Q: The target is a putative restriction endonuclease domain-containing protein, or possibly one domain of it: MDYAKMRAIAEELGVYAERLEGSWSVEIGPSGPILAMMCPSKRHEGTVRRICKQLDEQLPATHPGYICANGPEIEHPSIGRMRRPDAVVIPEVVLDEEGLAVDAAQVLAVIEIVSPSNPENDYVEKLSEYPAMGIEHYLIVDPRKGTIEVHSEPCGTHYGEKEPYIFGDQVSLGPWTVDTSEFRRYGKPDRR

The starting design is a 63-residue minibinder: MELRIYLDGDKLVEAIVTVEDPSWEQERKALDIVIPLIAQFPGYPFEITLDVERGELRVRNTN

Computed backbone of the complex, before any changes:
């Protein structure tokens, strides 16, 4: 598939989505453009903010000029993907550049919070895509299970290192530490 | 244009629209069919994938 054609369709899809009720995101996956409802829970949003706050406190000492930004799309035209992770570690100046998506070459780390309803699709596709984009660190937080995975050392379509954690741990994400003692699991969907 | 719908009780699980001539124009027309369809299932999150080369639009319940 020609990425330029898929990107143009994704842009048309974004314009289409502005007229829809609710909030929608646009990505480009293995089969083409994706239009997805954005339904983040309070706990999902809180987890993202707790991670970004801690990274923003550490980045000035390790990577001056970098921030943890939530919300931008990232793209890699050669592998033909555009994703909107929950947060990304990027140079702050990149947000001032023209264009809709951040070039994946600028992305040092990606943070994904597994949604309450669909964890497997996020894991399977992105576990091969983010290393292929050359993204050095991938943090996966699963509030359904209270678990965390840190992936690093991208090599082709795989990460060469995987480190598991649980909520409450001090998580090593590259040169940074993420304290997860205040992370909250999702509530059980069918409690009586 | 062909529409296939998969239900589980009151839950829309998946809908697939197949078009003869794959193009953005045909995918947009398929969107005009499926957006009102998913509006009949409030409270469910959906993801819509456009495979323009195959002329397929797939709606999937992500819950």
């Amino acid at each position: 598939m020609d990425y330029a054609k898929m990107r143009a369709i994704a842009e048309e899809l974004g314009v289409y989505a502005e007229r829809l009720e609710g909030s929608w995101s646009v990505e480009i996956g293995p089969s083409g453009p994706i239009l997805a409802m954005m339904c983040p829970s309070k706990r999902h949003e809180g987890t993202v903010r707790r991670i970004c706050k801690q990274l923003d406190e550490q980045l000035p000492a390790t990577h001056p000029g970098y921030i943890c930004a939530n919300g931008p799309e990232i793209e890699h035209p050669s592998i033909g993907r555009m994703r909107r992770p929950d947060a990304v570690v990027i140079p702050e100046v990149v947000l001032d550049e023209e264009g809709l998506a951040v070039d994946a070459a600028q992305v040092l780390a990606v943070i994904e919070i597994v949604s309450p309803s669909n964890p497997e699709n996020d894991y399977v596709e992105k576990l091969s895509e983010y290393p292929a984009m050359g993204i050095e660190h991938y943090l996966i937080v699963d509030p359904r299970k209270g678990t965390i995975e840190v992936h690093s050392e991208p090599c082709g379509t795989h990460y060469g290192e995987k480190e598991p954690y649980i909520f409450g741990d001090q998580v090593s994400l590259g040169p940074w530490t993420v304290d997860t003692s205040e992370f909250r699991r999702y509530g059980k969907p069918d409690r009586r | 244009m062909e529409l296939r719908i998969y239900l589980d009780g009151d839950k829309l699980v998946e809908a697939i629209v197949t078009v003869e001539d794959p193009s953005w124009e045909q995918e947009r027309k398929a969107l005009d069919i499926v957006i009102p369809l998913i509006a009949q299932f409030p409270g469910y999150p959906f993801e819509i994938t456009l495979d323009v080369e195959r002329g397929e639009l797939r709606v999937r319940n992500t819950n």

Where do they meet?

A: The binder's third strand lies along a target strand, with binder F46, I48 and L50 making backbone hydrogen bonds to target M37, L35 and P33, respectively. The binder's helix covers a largely hydrophobic patch that includes target I9, L13, Y16, L20 and W24. All structures and outcomes here are computed predictions, not laboratory measurements.

Q: Is L31->E/T49->V likely to make the binder stickier toward the target?

A: No, it is predicted to be less sticky. Binder L31, on the helix, rests against target L13 and Y16, while T49, on the strand, only grazes the target. The variant cannot be placed confidently. Burying a charge at position 31 is a plausible cause, though neither swap is tried alone.

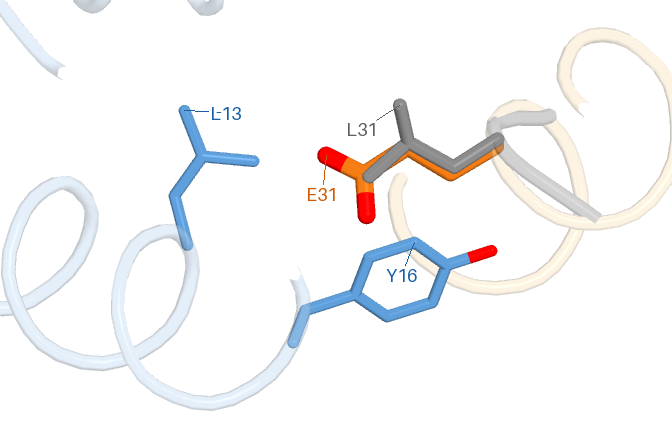
L31->E near target L13 and Y16, overlaid on the earlier pose, with the old side chain gray, the new one orange and target residues blue. Each close-up shows one of several predicted models, with close polar atoms joined by dashes; some don't hold up in repeat predictions, and the text doesn't count them.

Q: If Q40->F/E47->I/N63->Q were the only difference from the best design so far, would binding remain the same?

A: No, predicted binding would decrease. Binder E47 lies against target I34 and A36, N63 brushes target S117, and Q40 has no lasting contact. No reliable arrangement emerges afterward, so the contacts cannot say which swap is responsible.

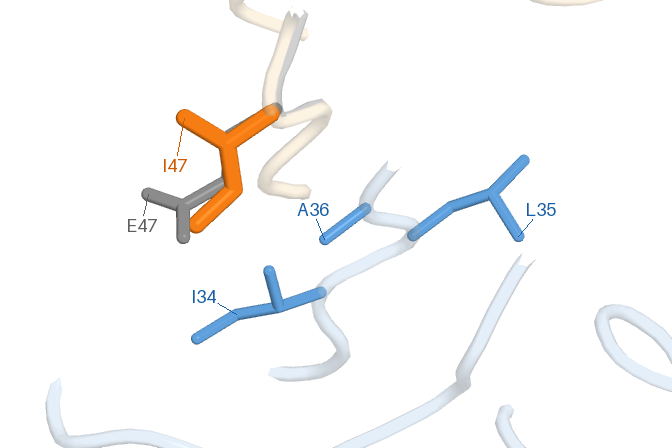
E47->I on the earlier pose, beside target I34, L35 and A36.

Q: Can you tell me if I35->M/E47->I/L50->P makes this a weaker binder?

A: Yes, a far weaker one in the prediction, with no dependable placement. Binder I35 normally meets target Y16 and L20, and L50 meets target L13 and P33. Proline lacks a backbone NH and fits strands poorly, so it may disrupt the pairing with target P33, although the other swaps could contribute.

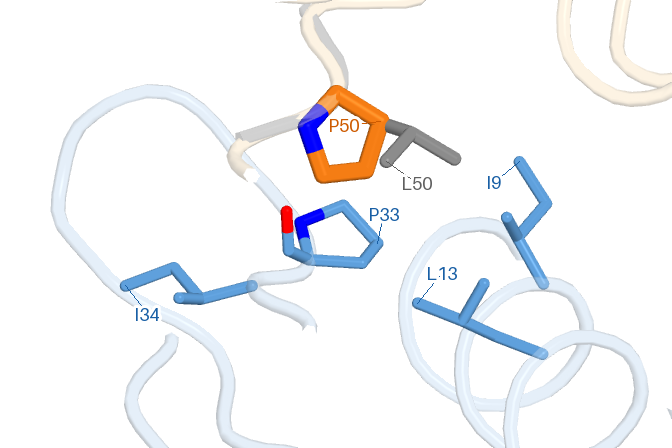
L50->P on the earlier pose, with target I9, L13, P33 and I34.

Q: Is I48->W likely to make the binder stickier?

A: No, it is expected to be less sticky. Binder I48 nestles against target W24 and L35 and shares a backbone hydrogen bond with the latter. The new tryptophan holds no consistent contact, and the binder sits differently, suggesting that the ring is too large for this spot.

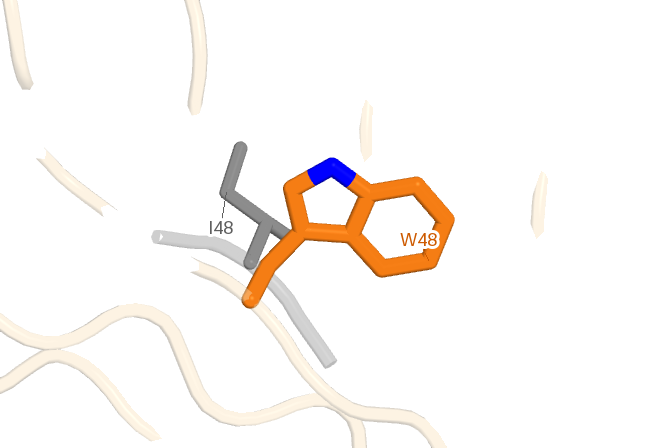
I48->W, with the old binder laid onto the new pose and no target residue near enough to draw.

Q: With L31->F/L50->V/E53->M as the only difference, would binding stay the same?

A: No, modelled binding would fall sharply. Binder L31 and L50 both touch target L13, and E53, in a loop, touches target M1. The variant's position is uncertain. Enlarging one leucine while shortening the other may spoil their joint fit, even though both replacements are hydrophobic.

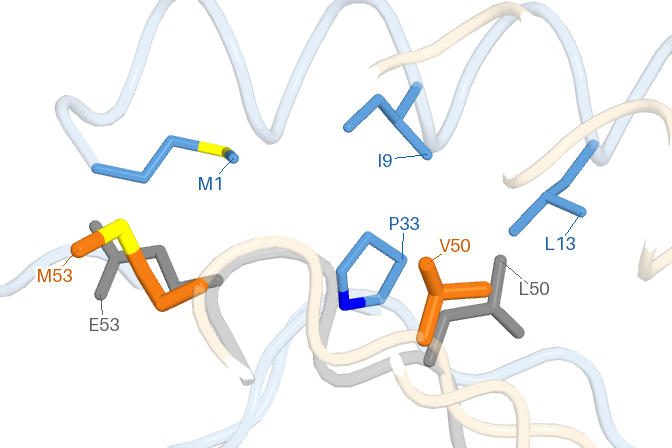
L50->V/E53->M with target M1, I9, L13 and P33.

Q: Does L31->A/N63->Y make it a weaker binder?

A: Yes, it is predicted to be much weaker, and no convincing complex forms. Alanine probably cannot reach target L13 and Y16 as leucine does. The bulky tyrosine at the binder's end, where asparagine skims target S117, may also matter.

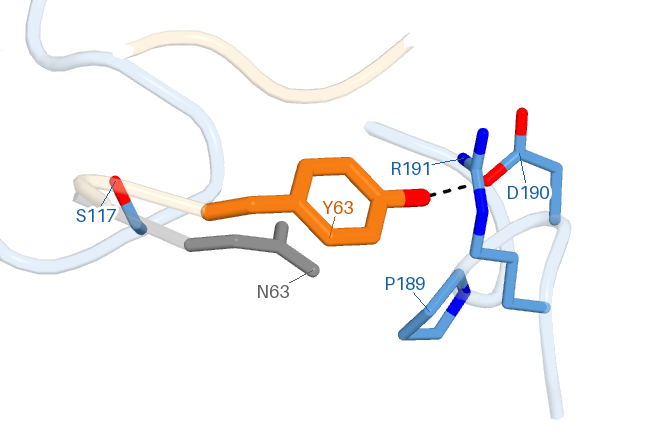
N63->Y with target S117, P189, D190 and R191.

Q: Is L31->G alone likely to make it stickier?

A: No, it is computed to be far less sticky, with no trustworthy placement. This isolates binder position 31. Glycine removes the side chain covering target L13 and Y16 and also tends to loosen helices, so the leucine likely supports both the interface and the helix.

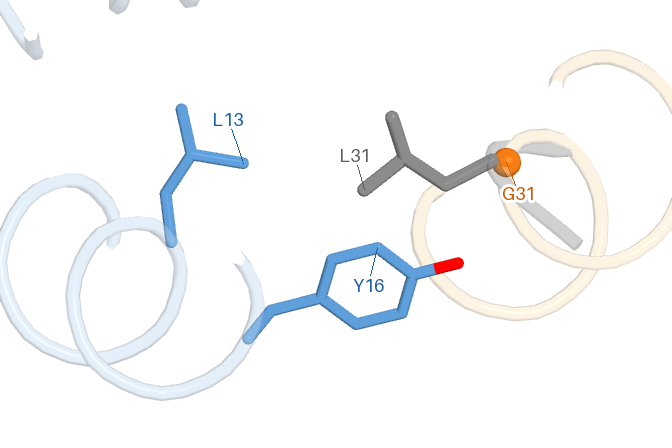
L31->G on the earlier pose, facing target L13 and Y16.

Q: If E47->I were the only difference, would binding remain the same?

A: No, predicted binding would increase, and this becomes the best design so far. Binder I47 keeps the contact with target A36, though not I34. Elsewhere, binder D32 gains a backbone hydrogen bond to target Y16, and binder T62 gains a hydrogen bond to target S117. Isoleucine favors strands and may suit this nonpolar surface better than glutamate. The earlier losses involving this swap therefore seem to depend on its companions.

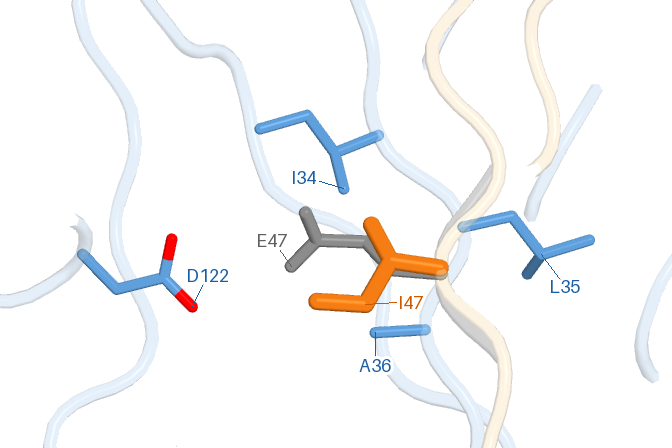
E47->I with target I34, L35, A36 and D122.

Q: With I47 carried forward, I wonder whether F46->K/D51->K makes a weaker binder.

A: Yes, far weaker by prediction, and its location on the target becomes unclear. Binder F46 pairs with target M37 through the backbone, while D51 lightly touches target S31. Lysine could make the same backbone bond, so these contacts do not explain the loss. Added positive charge at both ends of the strand is one possibility.

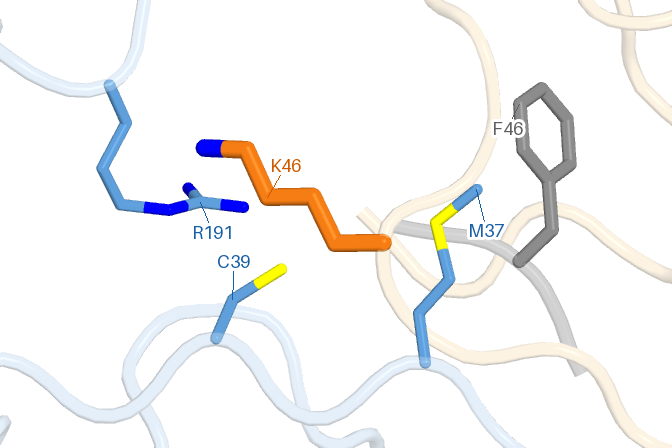
F46->K on the earlier pose, with target M37, C39 and R191.

Q: Is E20->D/E27->W likely to make the binder stickier?

A: Yes, it is predicted to be far stickier, and both swaps are kept. Neither glutamate has a regular target partner, nor does the new D20 in its loop, but W27 reaches from the helix to target I9. Binder W24 trades target I9 for Y16, binder I47 picks up target I34, and binder D51 settles against target S31. Meanwhile, binder V52 leaves target I9, and binder E53 loses a hydrogen bond to the backbone of target M1. Extra hydrophobic coverage by W27 is a reasonable explanation, but no variant separates the two swaps.

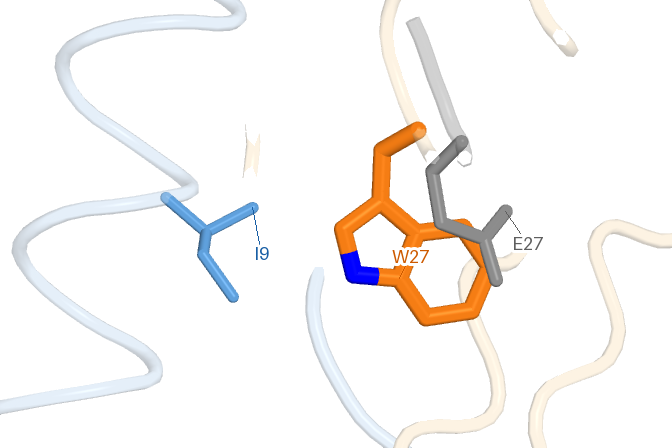
E27->W beside target I9.

Q: If L31->P/I38->V/I48->V were the only change to that design, would binding remain the same?

A: No, computed binding would drop steeply, leaving no well-defined complex. Beforehand, binder L31 touches target Y16, binder I38 touches target W24, and binder I48 touches target W24 and L35. Proline may kink the helix, and the shorter valines may leave gaps around the target's tryptophan.

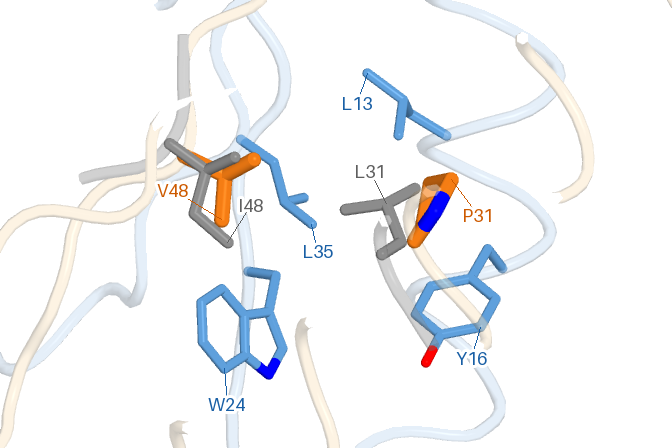
I48->V/L31->P with target L13, Y16, W24 and L35.

Q: Might N63->V make it a weaker binder?

A: Not weaker, just about equivalent in the prediction, so it is not adopted. The binder's last residue gives up its faint contact with target S117, and binder I47 loses target I34. Neither contact appears to matter much.

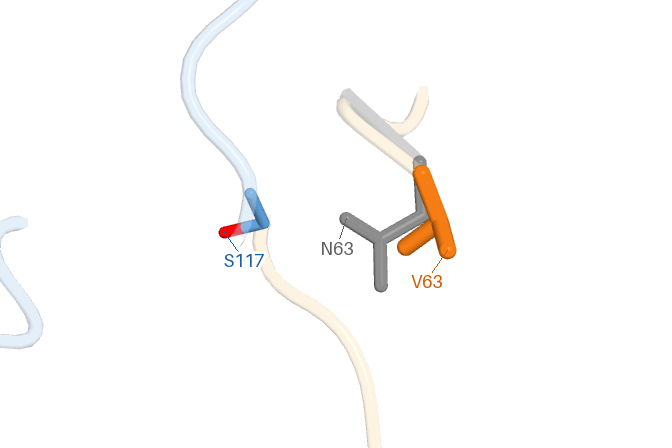
N63->V near target S117.

Q: Is I48->L/D51->S likely to make it stickier?

A: No, it is modelled as far less sticky. Binder L48 still meets target W24 and L35 and keeps its backbone bond. However, binder S51 only grazes target S31, and neighboring binder V52 loses its backbone hydrogen bond to that serine. The end of the strand pairing may be fraying, or leucine may fit less well despite having the same partners.

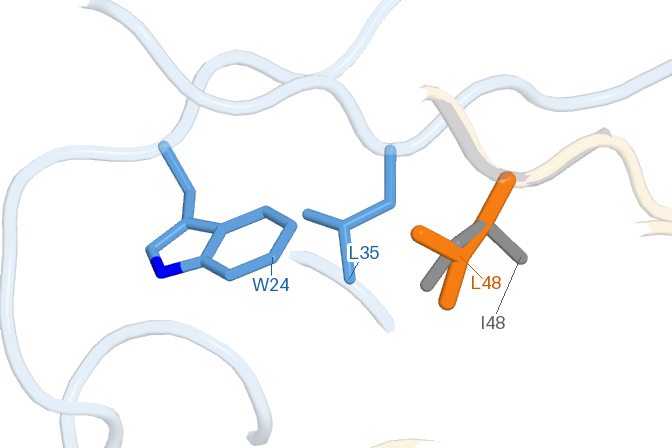
I48->L with target W24 and L35.

Q: Would binding remain the same with only D32->Y/L50->E/D51->R changed?

A: No, it is expected to decrease greatly, and the binder finds no assured position. The swaps replace the aspartate that hydrogen-bonds to target Y16, the leucine against target L13 and P33, and the aspartate against target S31. A charge in the leucine's nonpolar setting looks costly, but its share of the loss is unknown.

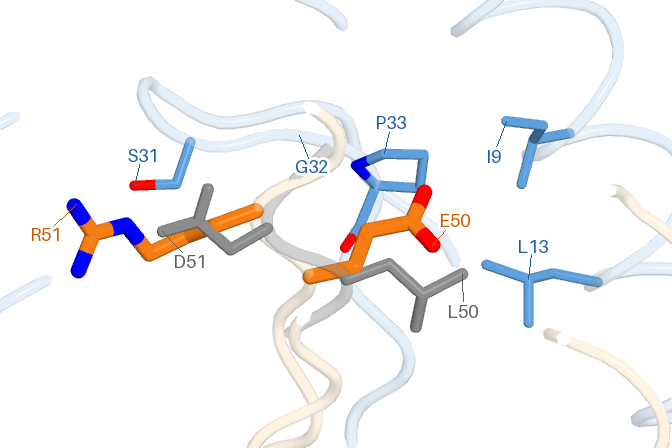
L50->E/D51->R on the earlier pose, with target I9, L13, S31, G32 and P33.

Q: Could you tell me if Y44->R weakens the binder?

A: It is not weaker, just roughly equal in predicted binding, and Y44 stays. This loop tyrosine only brushes target M37. Arginine lies more fully against it, while binder I47 loses target I34, so a closer local contact brings no clear overall gain.

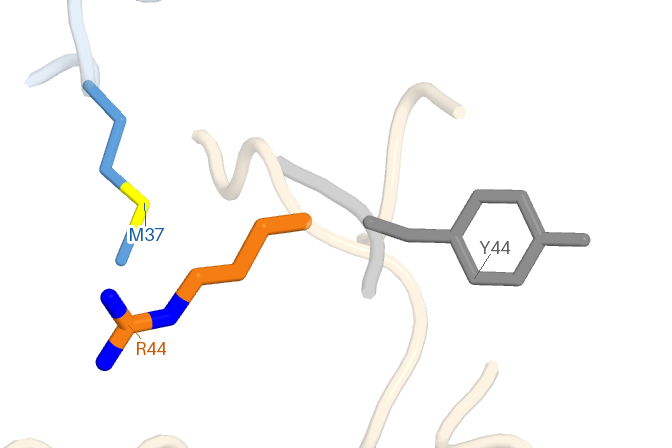
Y44->R beside target M37.

Q: Is L50->I likely to make it stickier?

A: No, predicted stickiness is about unchanged, so L50 remains. Isoleucine keeps the contact with target L13 and the backbone bond to target P33, but no longer rests against that proline. Binder V52 shifts from target M1 to M6, binder W27 loses target I9, and binder D51 loses target S31. A hydrophobic residue of the same size seems tolerable here.

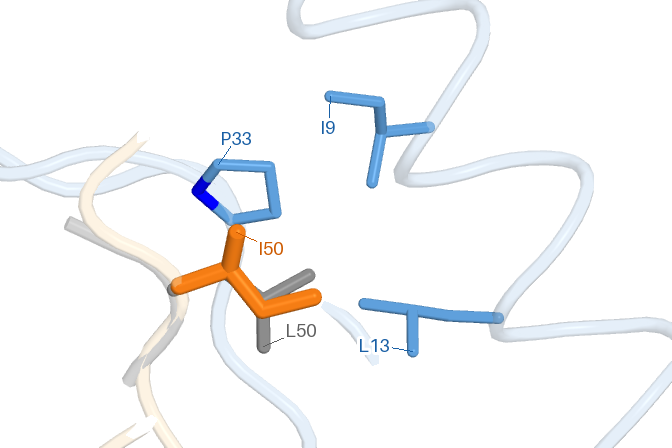
L50->I with target I9, L13 and P33.

Q: If F46->Y/G55->K/N63->R were the only difference from the best design so far, would binding remain the same?

A: No, predicted binding would increase, and all three swaps are kept. Binder Y46 retains the backbone bond to target M37 but loses phenylalanine's side-chain contact with it. K55, in the fourth strand, has no stable target contact, like the glycine before it, and R63 loses the light touch on target S117. Binder I38 and P45 also lose target W24 and M37, respectively. The contacts do not explain this gain, and no single swap can be credited.

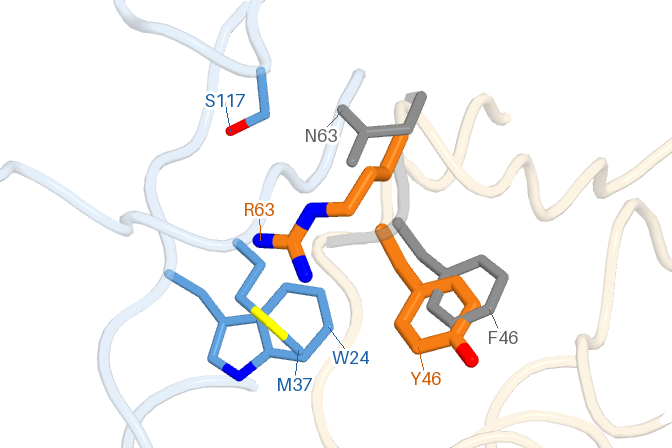
F46->Y/N63->R with target W24, M37 and S117.

Q: Which design comes out best overall?

A: That one, which carries E20->D/E27->W/F46->Y/E47->I/G55->K/N63->R. Its interface is confidently modelled, and it is predicted to bind far better than the start. Its sequence is: MELRIYLDGDKLVEAIVTVDDPSWEQWRKALDIVIPLIAQFPGYPYIITLDVERKELRVRNTR

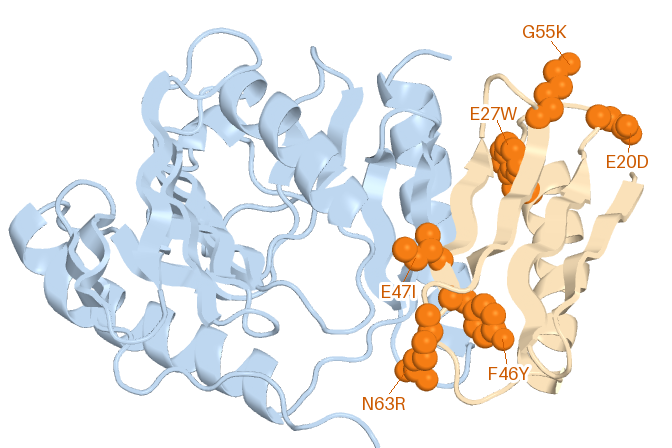
The final complex, with the target pale blue, the binder pale orange and side chains that differ from the start as orange spheres.

Q: What does this target want from a binder?

A: The predictions favor a paired strand with a helix covering the hydrophobic patch beside it. Binder positions 46, 48, 50 and 52 make backbone hydrogen bonds to target M37, L35, P33 and S31. Along that strand, they favor isoleucine over glutamate at 47, retaining isoleucine at 48, and either leucine or isoleucine at 50. The better designs also keep an aromatic residue at 46 and aspartate at 51, though neither is tested alone.

On the binder's helix, they favor L31 against target L13 and Y16, with binder D32 hydrogen-bonding to that tyrosine. Tryptophan at binder 27, facing target I9, is part of the pair of swaps giving the largest predicted gain. Binder positions 44 and 63 appear more forgiving.

The clearest things to avoid are glycine at binder 31 and tryptophan at 48. Every other replacement of L31 also fares worse, as do prolines in the contacting helix or strand and charges at 46 or 50, although that evidence comes only from combined swaps.